Designing a minibinder against a bacterial thioredoxin

The target is a bacterial thioredoxin with this sequence: MTTRDLTAAQFNETIQSSDMVLVDYWASWCGPCRAFAPTFAESSEKHPDVVHAKVDTEAERELAAAAQIRSIPTIMAFKNGKLLFNQAGALPPAALESLVQQLKAYEVEAGEATTQNGRAQQA

The starting minibinder, our first parent, is: GGGNYFEKIEEDEDLSEEEKEALMHLIISVQVFGPDSKNAKRAVKAIKKLSRKQRKRIVKALRKAIKDDPEAQEEFKDLIREILR

Predicted structure:
């Protein structure tokens, strides 16, 4: 209900147009994915200001391949279109909550993203 | 690769829930934003508000989690020093 299923066609626009996005890559055959789903759903209800997106890797095989998904669940986090977190494996509720709080506290600073020499100090 | 320490921390019998949360928060901040990031520094500040005993338990658990990962050991080295200071 408060989570969104994303297709490949919707993915880039959602990431680029939303302030904060969490992505749960999953499949119906994946037991650990099913076990994580309640944690992700609860987070979506607690944090309506963060997009909680789900990508069914069986339905979106090309998207999953392009994202280099090697195992599921995989959790990604984006702030203003920038990938900040990418980890295989479910997150305990406390870790997912921490990730959300860090996204909310994260500041994208002008002039840092590019290169300094630029290798700007953007991760 | 390594870096998913969260199950080990969740299962740790010596840490309180508060200590587990603080440690998970630090690890996430470092893994995603880097050890010199504002997020990592904020996580260290939160840990330093805890008692000296709590800080020592957190560092012990962190060292145990990264003991076989030399890159992680180097990555957390300065943060561990600051936590114990």
């Amino acid at each position: 209900m408060t989570t969104r299923d994303l297709t490949a066609a919707q993915f880039n626009e959602t990431i680029q147009s939303s302030d904060m996005v969490l992505v749960d890559y999953w499949a119906s055959w994946c037991g650990p994915c099913r076990a994580f789903a309640p944690t992700f759903a609860e987070s979506s209800e607690k944090h309506p200001d963060v997009v909680h997106a789900k990508v069914d890797t069986e339905a979106e095989r090309e998207l999953a391949a392009a994202a280099q998904i090697r195992s599921i669940p995989t959790i990604m986090a984006f702030k203003n279109g920038k990938l900040l977190f990418n980890q295989a494996g479910a997150l305990p509720p406390a870790a997912l909550e921490s990730l959300v709080q860090q996204l909310k506290a994260y500041e994208v600073e002008a002039g840092e993203a590019t290169t300094q020499n630029g290798r700007a100090q953007q991760a | 690769g390594g870096g998913n320490y969260f199950e080990k921390i969740e299962e740790d019998e010596d840490l309180s829930e508060e200590e587990k949360e603080a440690l998970m928060h630090l690890i996430i901040s470092v893994q995603v934003f880097g050890p010199d990031s504002k997020n990592a520094k904020r996580a260290v500040k939160a840990i330093k508000k805890l008692s000296r005993k709590q800080r020592k338990r957190i560092v012990k658990a962190l060292r145990k989690a990264i003991k076989d990962d030399p890159e992680a050991q180097e990555e957390f080295k300065d943060l561990i020093r600051e936590i114990l200071r």

Every structure here, and every shift in binding, is a computational prediction that no measurement has confirmed.

1. We begin with M24Y, in the binder's second helix, and the mutant ranks better than the parent. Met24 rests against the target's Pro92 and Ala95. Tyrosine keeps those contacts and also reaches Ala94, so its broad ring probably covers this patch of small nonpolar side chains more fully. The mutant becomes the parent.

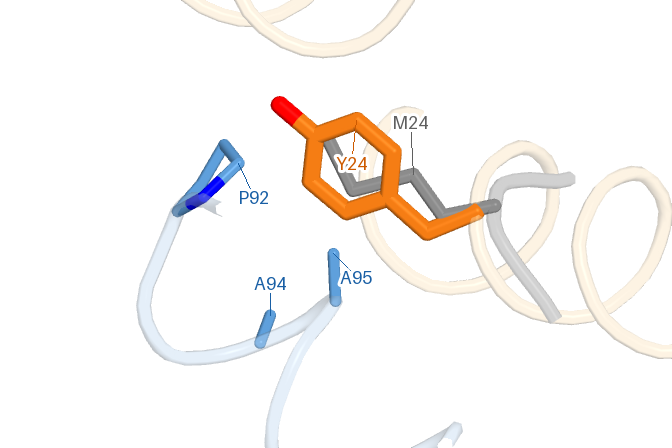
M24Y beside target Pro92, Ala94 and Ala95, with the old side chain gray, the new one orange and the target's residues blue. Throughout, dashed lines are the polar contacts of just the one model drawn; the discussion ignores those that don't recur across predictions.

2. Next come two loop changes, G3P and E13P, which together are predicted to stabilize the complex. Gly3 only grazes the target's Gln87, whereas Pro3 hydrogen-bonds to it through the backbone. The binder shifts, and the backbones of its Gly1 and Gly2 gain hydrogen bonds to target Asn86 and Gln87, respectively. Position 13 has no lasting contact before or after. Proline may steady the flexible N-terminus along the target's strand, though we cannot separate the two changes. Both are carried forward.

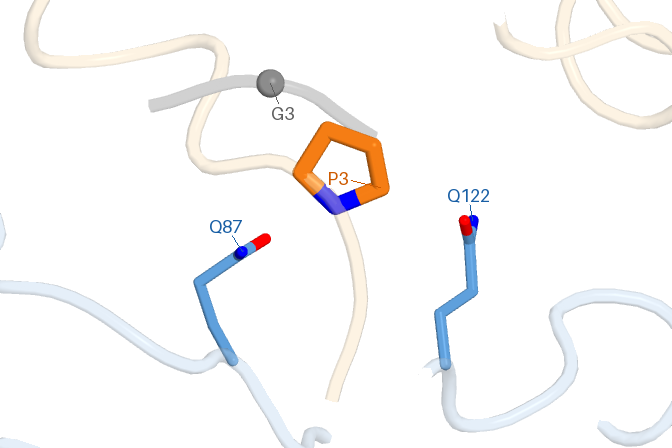
G3P, shown with Gln87 and Gln122 of the target.

3. With F6R in the first helix and S37G in a loop, the mutant scores far below the parent. Phe6 lies against the target's Gln87, Leu91, Pro92 and Ala95, while Ser37 has no regular partner. The mutant cannot be placed reliably on the target, so we have no new contacts to read. A charged arginine plausibly suits this largely nonpolar patch poorly, but glycine could also loosen its loop. We keep the parent.

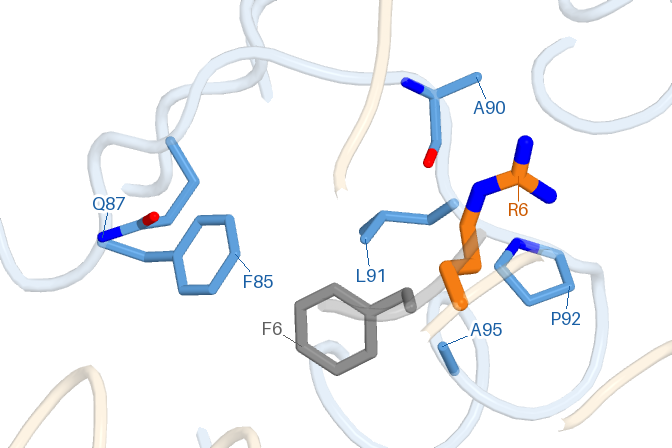
F6R among target residues including Gln87, Leu91, Pro92 and Ala95.

4. Now take H25L in the second helix with E75N in the fifth. The calculation strongly disfavors the pair. His25 hydrogen-bonds to the target's Ser98 and Gln102, which leucine, with no polar side-chain group, hardly reaches. Binder Ser29 also loses its backbone bond to Gln102, and Asn75 gives up the salt bridge from Glu75 to target Arg119. Binder Ile28 gains contact with Ser98, but the polar losses apparently outweigh that. Neither change is kept.

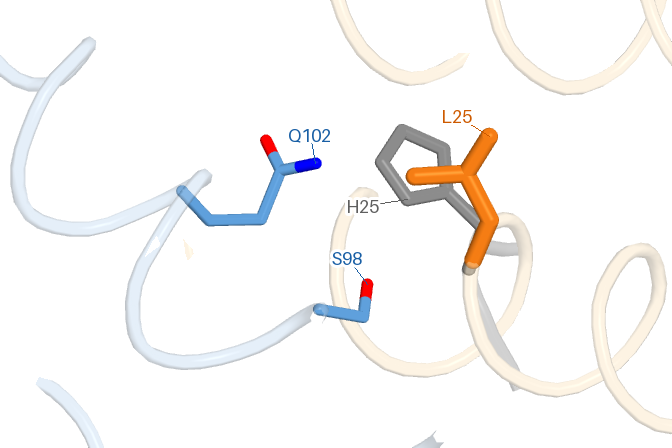
H25L next to the target's Ser98 and Gln102.

5. The loop changes G1N and P35T leave the ranking about where it was. Gly1 shares a backbone hydrogen bond with the target's Asn86, while Asn1 only brushes that residue, and the binder shifts. Position 35 has no sustained contact in either form. The bond at the very tip of the chain therefore seems dispensable, or the shift compensates for it. The parent stays.

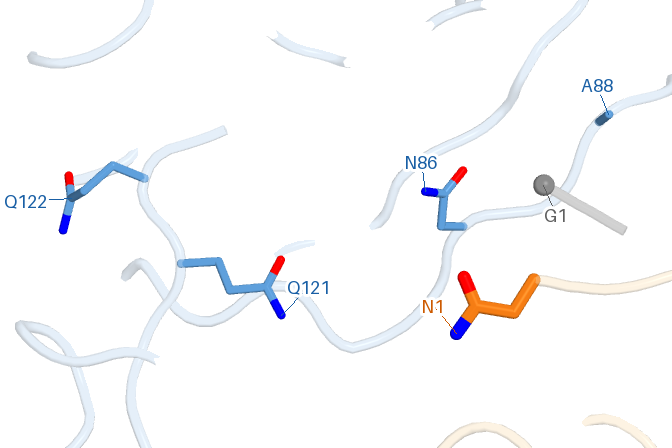
G1N with target Asn86, Ala88, Gln121 and Gln122.

6. V32L and F33P alter neighbors in the loop after the second helix, and this mutant is expected to be a stronger binder. Val32 touches only Leu84 on the target, but the longer leucine also reaches Gln102 and Tyr106. Proline keeps the contact Phe33 had with Tyr106 and trades Gln102 for Leu84. Nearby, binder Ile28 picks up target Ser98. The pair seems to fit the loop more closely to the nonpolar surfaces of Leu84 and Tyr106, and we adopt both changes.

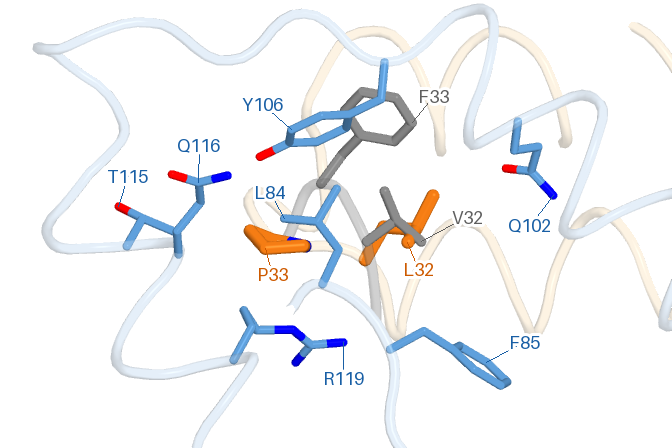
V32L and F33P amid target residues including Leu84, Phe85, Gln102 and Tyr106.

7. Combining F6Y and H25D, in the first and second helices, gives a mutant that scores about level with the parent. Tyr6 keeps the partners of Phe6, as a similar ring might. Asp25 retains the hydrogen bond to target Ser98 and the backbone bond to Gln102, but lacks histidine's side-chain contacts with Gln102. Binder Asn4 gains a bond to the backbone of target Gly89, while binder Ile28 leaves target Phe85. Gains and losses may cancel, and we carry neither change forward.

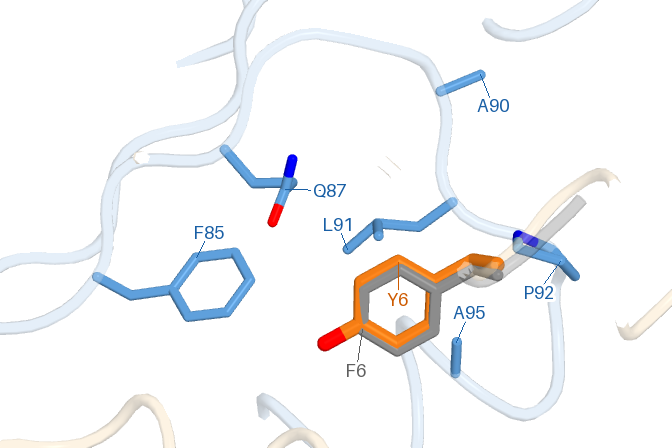
F6Y and nearby target residues, including Gln87, Leu91, Pro92 and Ala95.

8. Here H25D is paired with N39L, in the third helix, and the calculation favors the mutant. Asp25 again holds target Ser98 through its side chain and Gln102 through its backbone, and binder Ile28 again leaves target Phe85. Asn39 only skims the target's Gln102 and Tyr106, whereas Leu39 settles against Tyr106. Leucine on an aromatic ring is a plausible source of the gain, although neither change is tested alone. Both enter the parent.

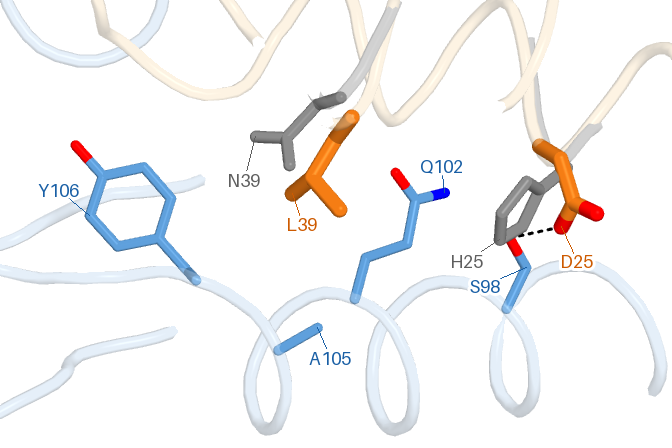
H25D and N39L with the target's Ser98, Gln102, Ala105 and Tyr106.

9. N4M in the N-terminal loop and K38H in the third helix are predicted to destabilize the complex. Asn4 leans on target Gln87 and hydrogen-bonds to the backbone of Ala88, Gly89 and Ala90. Methionine lacks the amide for this and finds no lasting contact. His38, shorter than lysine and mostly uncharged, loses the salt bridge to target Glu107. Binder Pro3 gains contact with Ala88, but Gly1 lets go of target Asn86. Either change could explain the decline, and both are dropped.

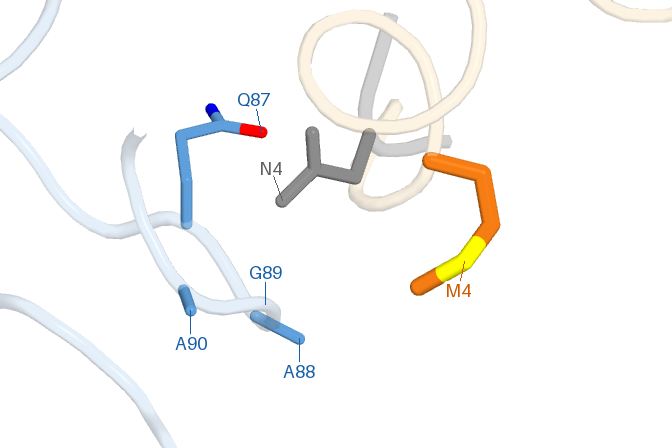
N4M alongside target Gln87, Ala88, Gly89 and Ala90.

10. The mutant with F6Q in the first helix and P33I in a loop ranks far worse. Gln6 still meets target Leu91, Pro92 and Ala95, and adds a hydrogen bond to Gln87, but a polar amide may be a poor substitute for a ring there. Ile33 stays against target Tyr106, exchanges its backbone bond there for one to Arg119, and loses Leu84. Among other rearrangements, binder Leu32 moves from Tyr106 to target Leu99, and binder Gly2 releases Gln87. The new bonds apparently do not compensate, so the parent stands.

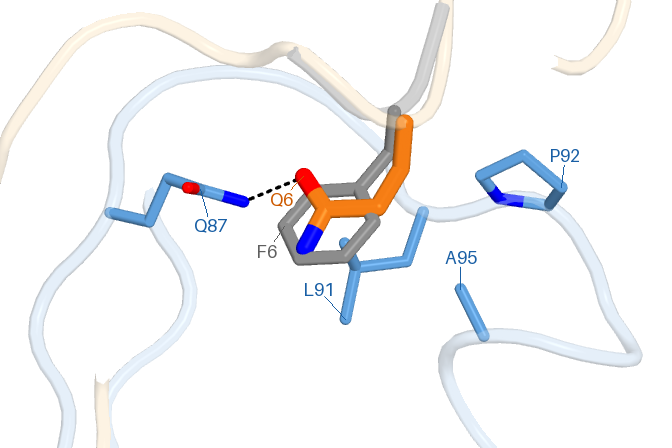
F6Q facing Gln87, Leu91, Pro92 and Ala95 of the target.

11. E75Q, alone in the fifth helix, makes no appreciable difference to the ranking. In this parent, Glu75 has only a glancing contact with target Arg119, and glutamine has no persistent contact at all. The charge here appears to matter little at this stage, and we retain Glu75.

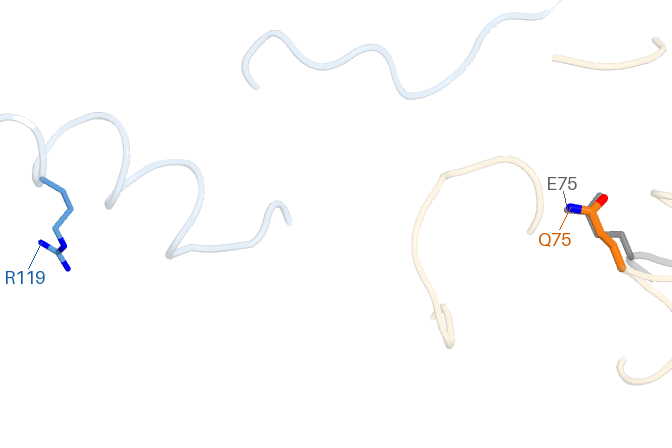
E75Q shown with the target's Arg119.

12. I28S in the second helix comes with E75W in the fifth, and the mutant is expected to be a much weaker binder. Ile28 nestles among target Ala95, Ser98, Leu99 and Gln102, while serine offers just a hydrogen bond to Ser98. Other contacts rearrange: binder Tyr24 and Asp25 gain backbone bonds to Ser98, but Tyr24 leaves target Pro92 and binder Ser29 releases Gln102. Trp75 does not engage the target, which makes lost nonpolar packing at position 28 the likelier cause. We discard both changes.

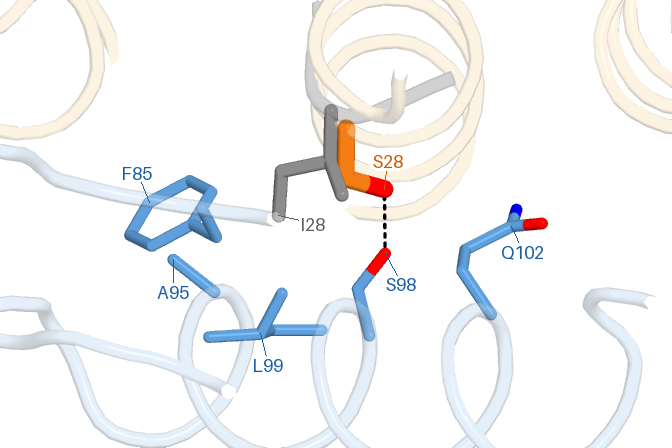
I28S with target Phe85, Ala95, Ser98, Leu99 and Gln102.

13. Putting Y24N in the second helix and L32F in the following loop is predicted to destabilize the complex greatly. Asn24 keeps target Ala95 but loses Pro92 and Ala94. Phe32 adds target Phe85 and Leu99 to leucine's contacts, yet binder Ile28, Ser29 and Pro33 lose their links to target Ala95, Gln102 and Leu84, respectively. The smaller residue may uncover one patch while the larger one displaces its neighbors. The parent is unchanged.

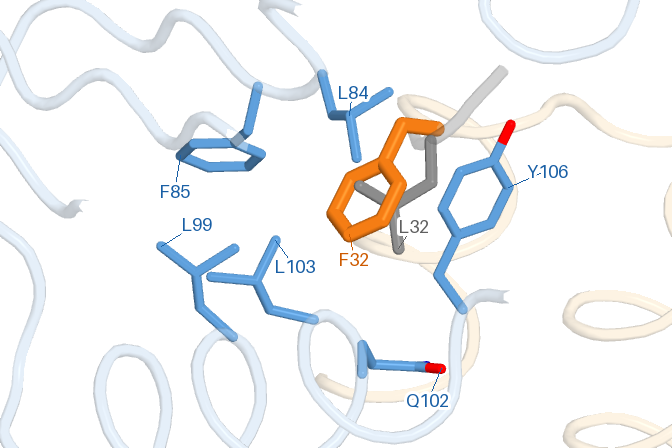
L32F among the target's Leu84, Phe85, Leu99, Gln102, Leu103 and Tyr106.

14. Y24M and I28A, both in the second helix, score far below the parent. Met24 touches target Ala94 and Ala95 but misses Pro92. Of isoleucine's target partners, Ala28 keeps only Ser98. Binder Asp25 and Ser29 also lose their backbone bonds to target Gln102. Some new packing appears at binder Phe6, Ser29 and Leu39, presumably too little to offset a thinner helix face. Neither change goes forward.

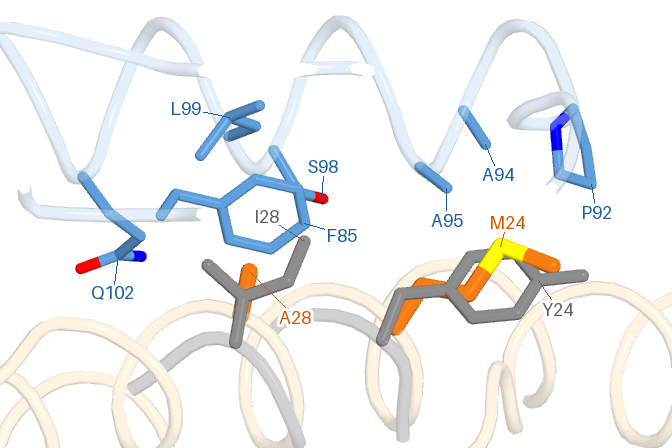
Y24M and I28A opposite target residues including Pro92, Ala94, Ala95, Ser98 and Leu99.

15. With G2H near the N-terminus and I28V in the second helix, the calculation shows no real preference between mutant and parent. His2 preserves the bond to target Gln87, which uses only the binder's backbone. Val28 loses target Ala95 but holds Ser98, Leu99 and Gln102. Binder Gly1 and Ser29 lose their backbone bonds to the target at no evident net cost. Valine seems to supply enough of isoleucine's branched, nonpolar shape. We stay with the parent.

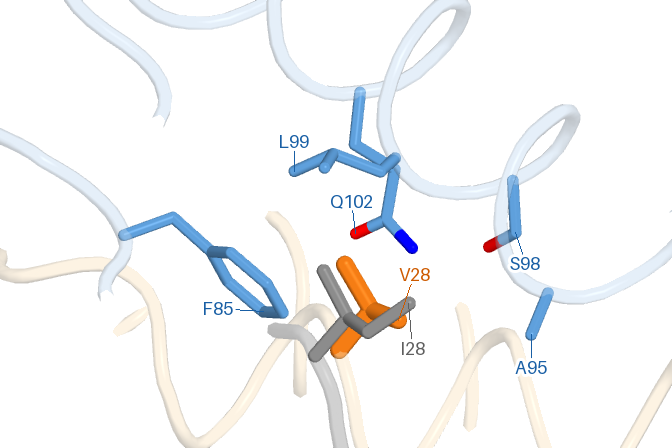
I28V beside target Phe85, Ala95, Ser98, Leu99 and Gln102.

16. The loop change L32F, joined by L39E in the third helix, ranks worse. Phe32 extends leucine's contacts to target Phe85, Leu99 and Leu103. However, binder Gln31 comes off Phe85, and binder Pro33 loses both target Leu84 and its backbone bond to Tyr106. Glu39 abandons Tyr106 and only brushes target Gln102 and Ala105. Crowding in the loop and the loss of a nonpolar partner for Tyr106 may both contribute. Neither change is adopted.

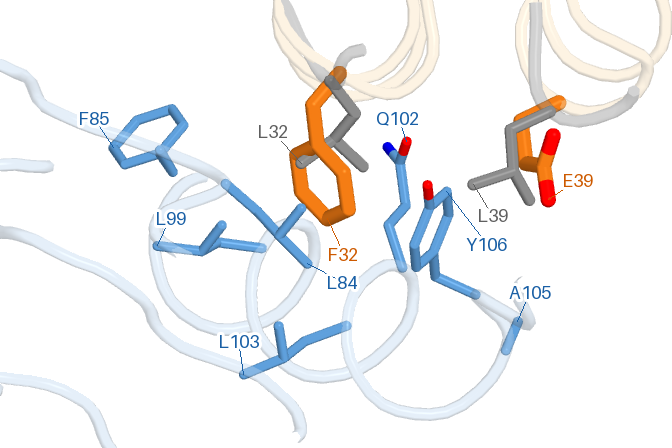
L32F and L39E with target residues including Leu84, Phe85, Gln102, Ala105 and Tyr106.

The best design overall is mutant 8, which ranks far better than the start and has a confidently predicted interface. It carries G3P, E13P, M24Y, H25D, V32L, F33P and N39L, and its sequence is: GGPNYFEKIEEDPDLSEEEKEALYDLIISVQLPGPDSKLAKRAVKAIKKLSRKQRKRIVKALRKAIKDDPEAQEEFKDLIREILR

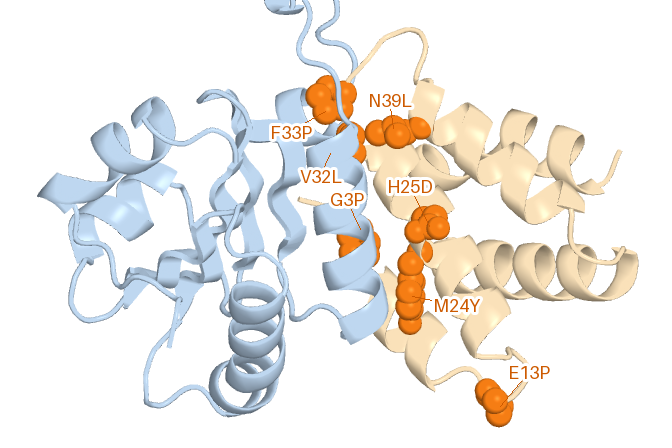
The whole final complex, with the target pale blue, the binder pale orange and the side chains that differ from the start as orange spheres.

So what does this target want? The predictions favor nonpolar coverage of its surface from Leu91 to Leu99. That means an aromatic ring at binder position 6, tyrosine at 24, and a branched nonpolar residue at 28, where isoleucine serves and valine appears tolerated. Around the target's Leu84 and Tyr106, they favor the binder's Leu32 and Pro33 together, with Leu39 also against Tyr106.

Around this core, the calculations favor well-placed polar groups. Binder Asn4 bonds to the target backbone from Ala88 to Ala90, next to a proline-containing N-terminus that meets target Asn86 and Gln87. Aspartate or histidine at binder position 25 bonds to target Ser98, and binder Lys38 pairs with target Glu107. Binder positions 1, 2 and 35 appear more forgiving, and 75 can lose its charge.

The predictions disfavor mutants with arginine or glutamine at binder position 6, asparagine at 24, serine or alanine at 28, or a bulky phenylalanine at 32. The same goes for those with nonpolar replacements at 4 or 25, isoleucine at 33, histidine at 38 or glutamate at 39. These changes all come in pairs, so the blame on any one is an inference. Across them, an added contact is a poor guide to predicted binding when it comes at the expense of the surrounding fit.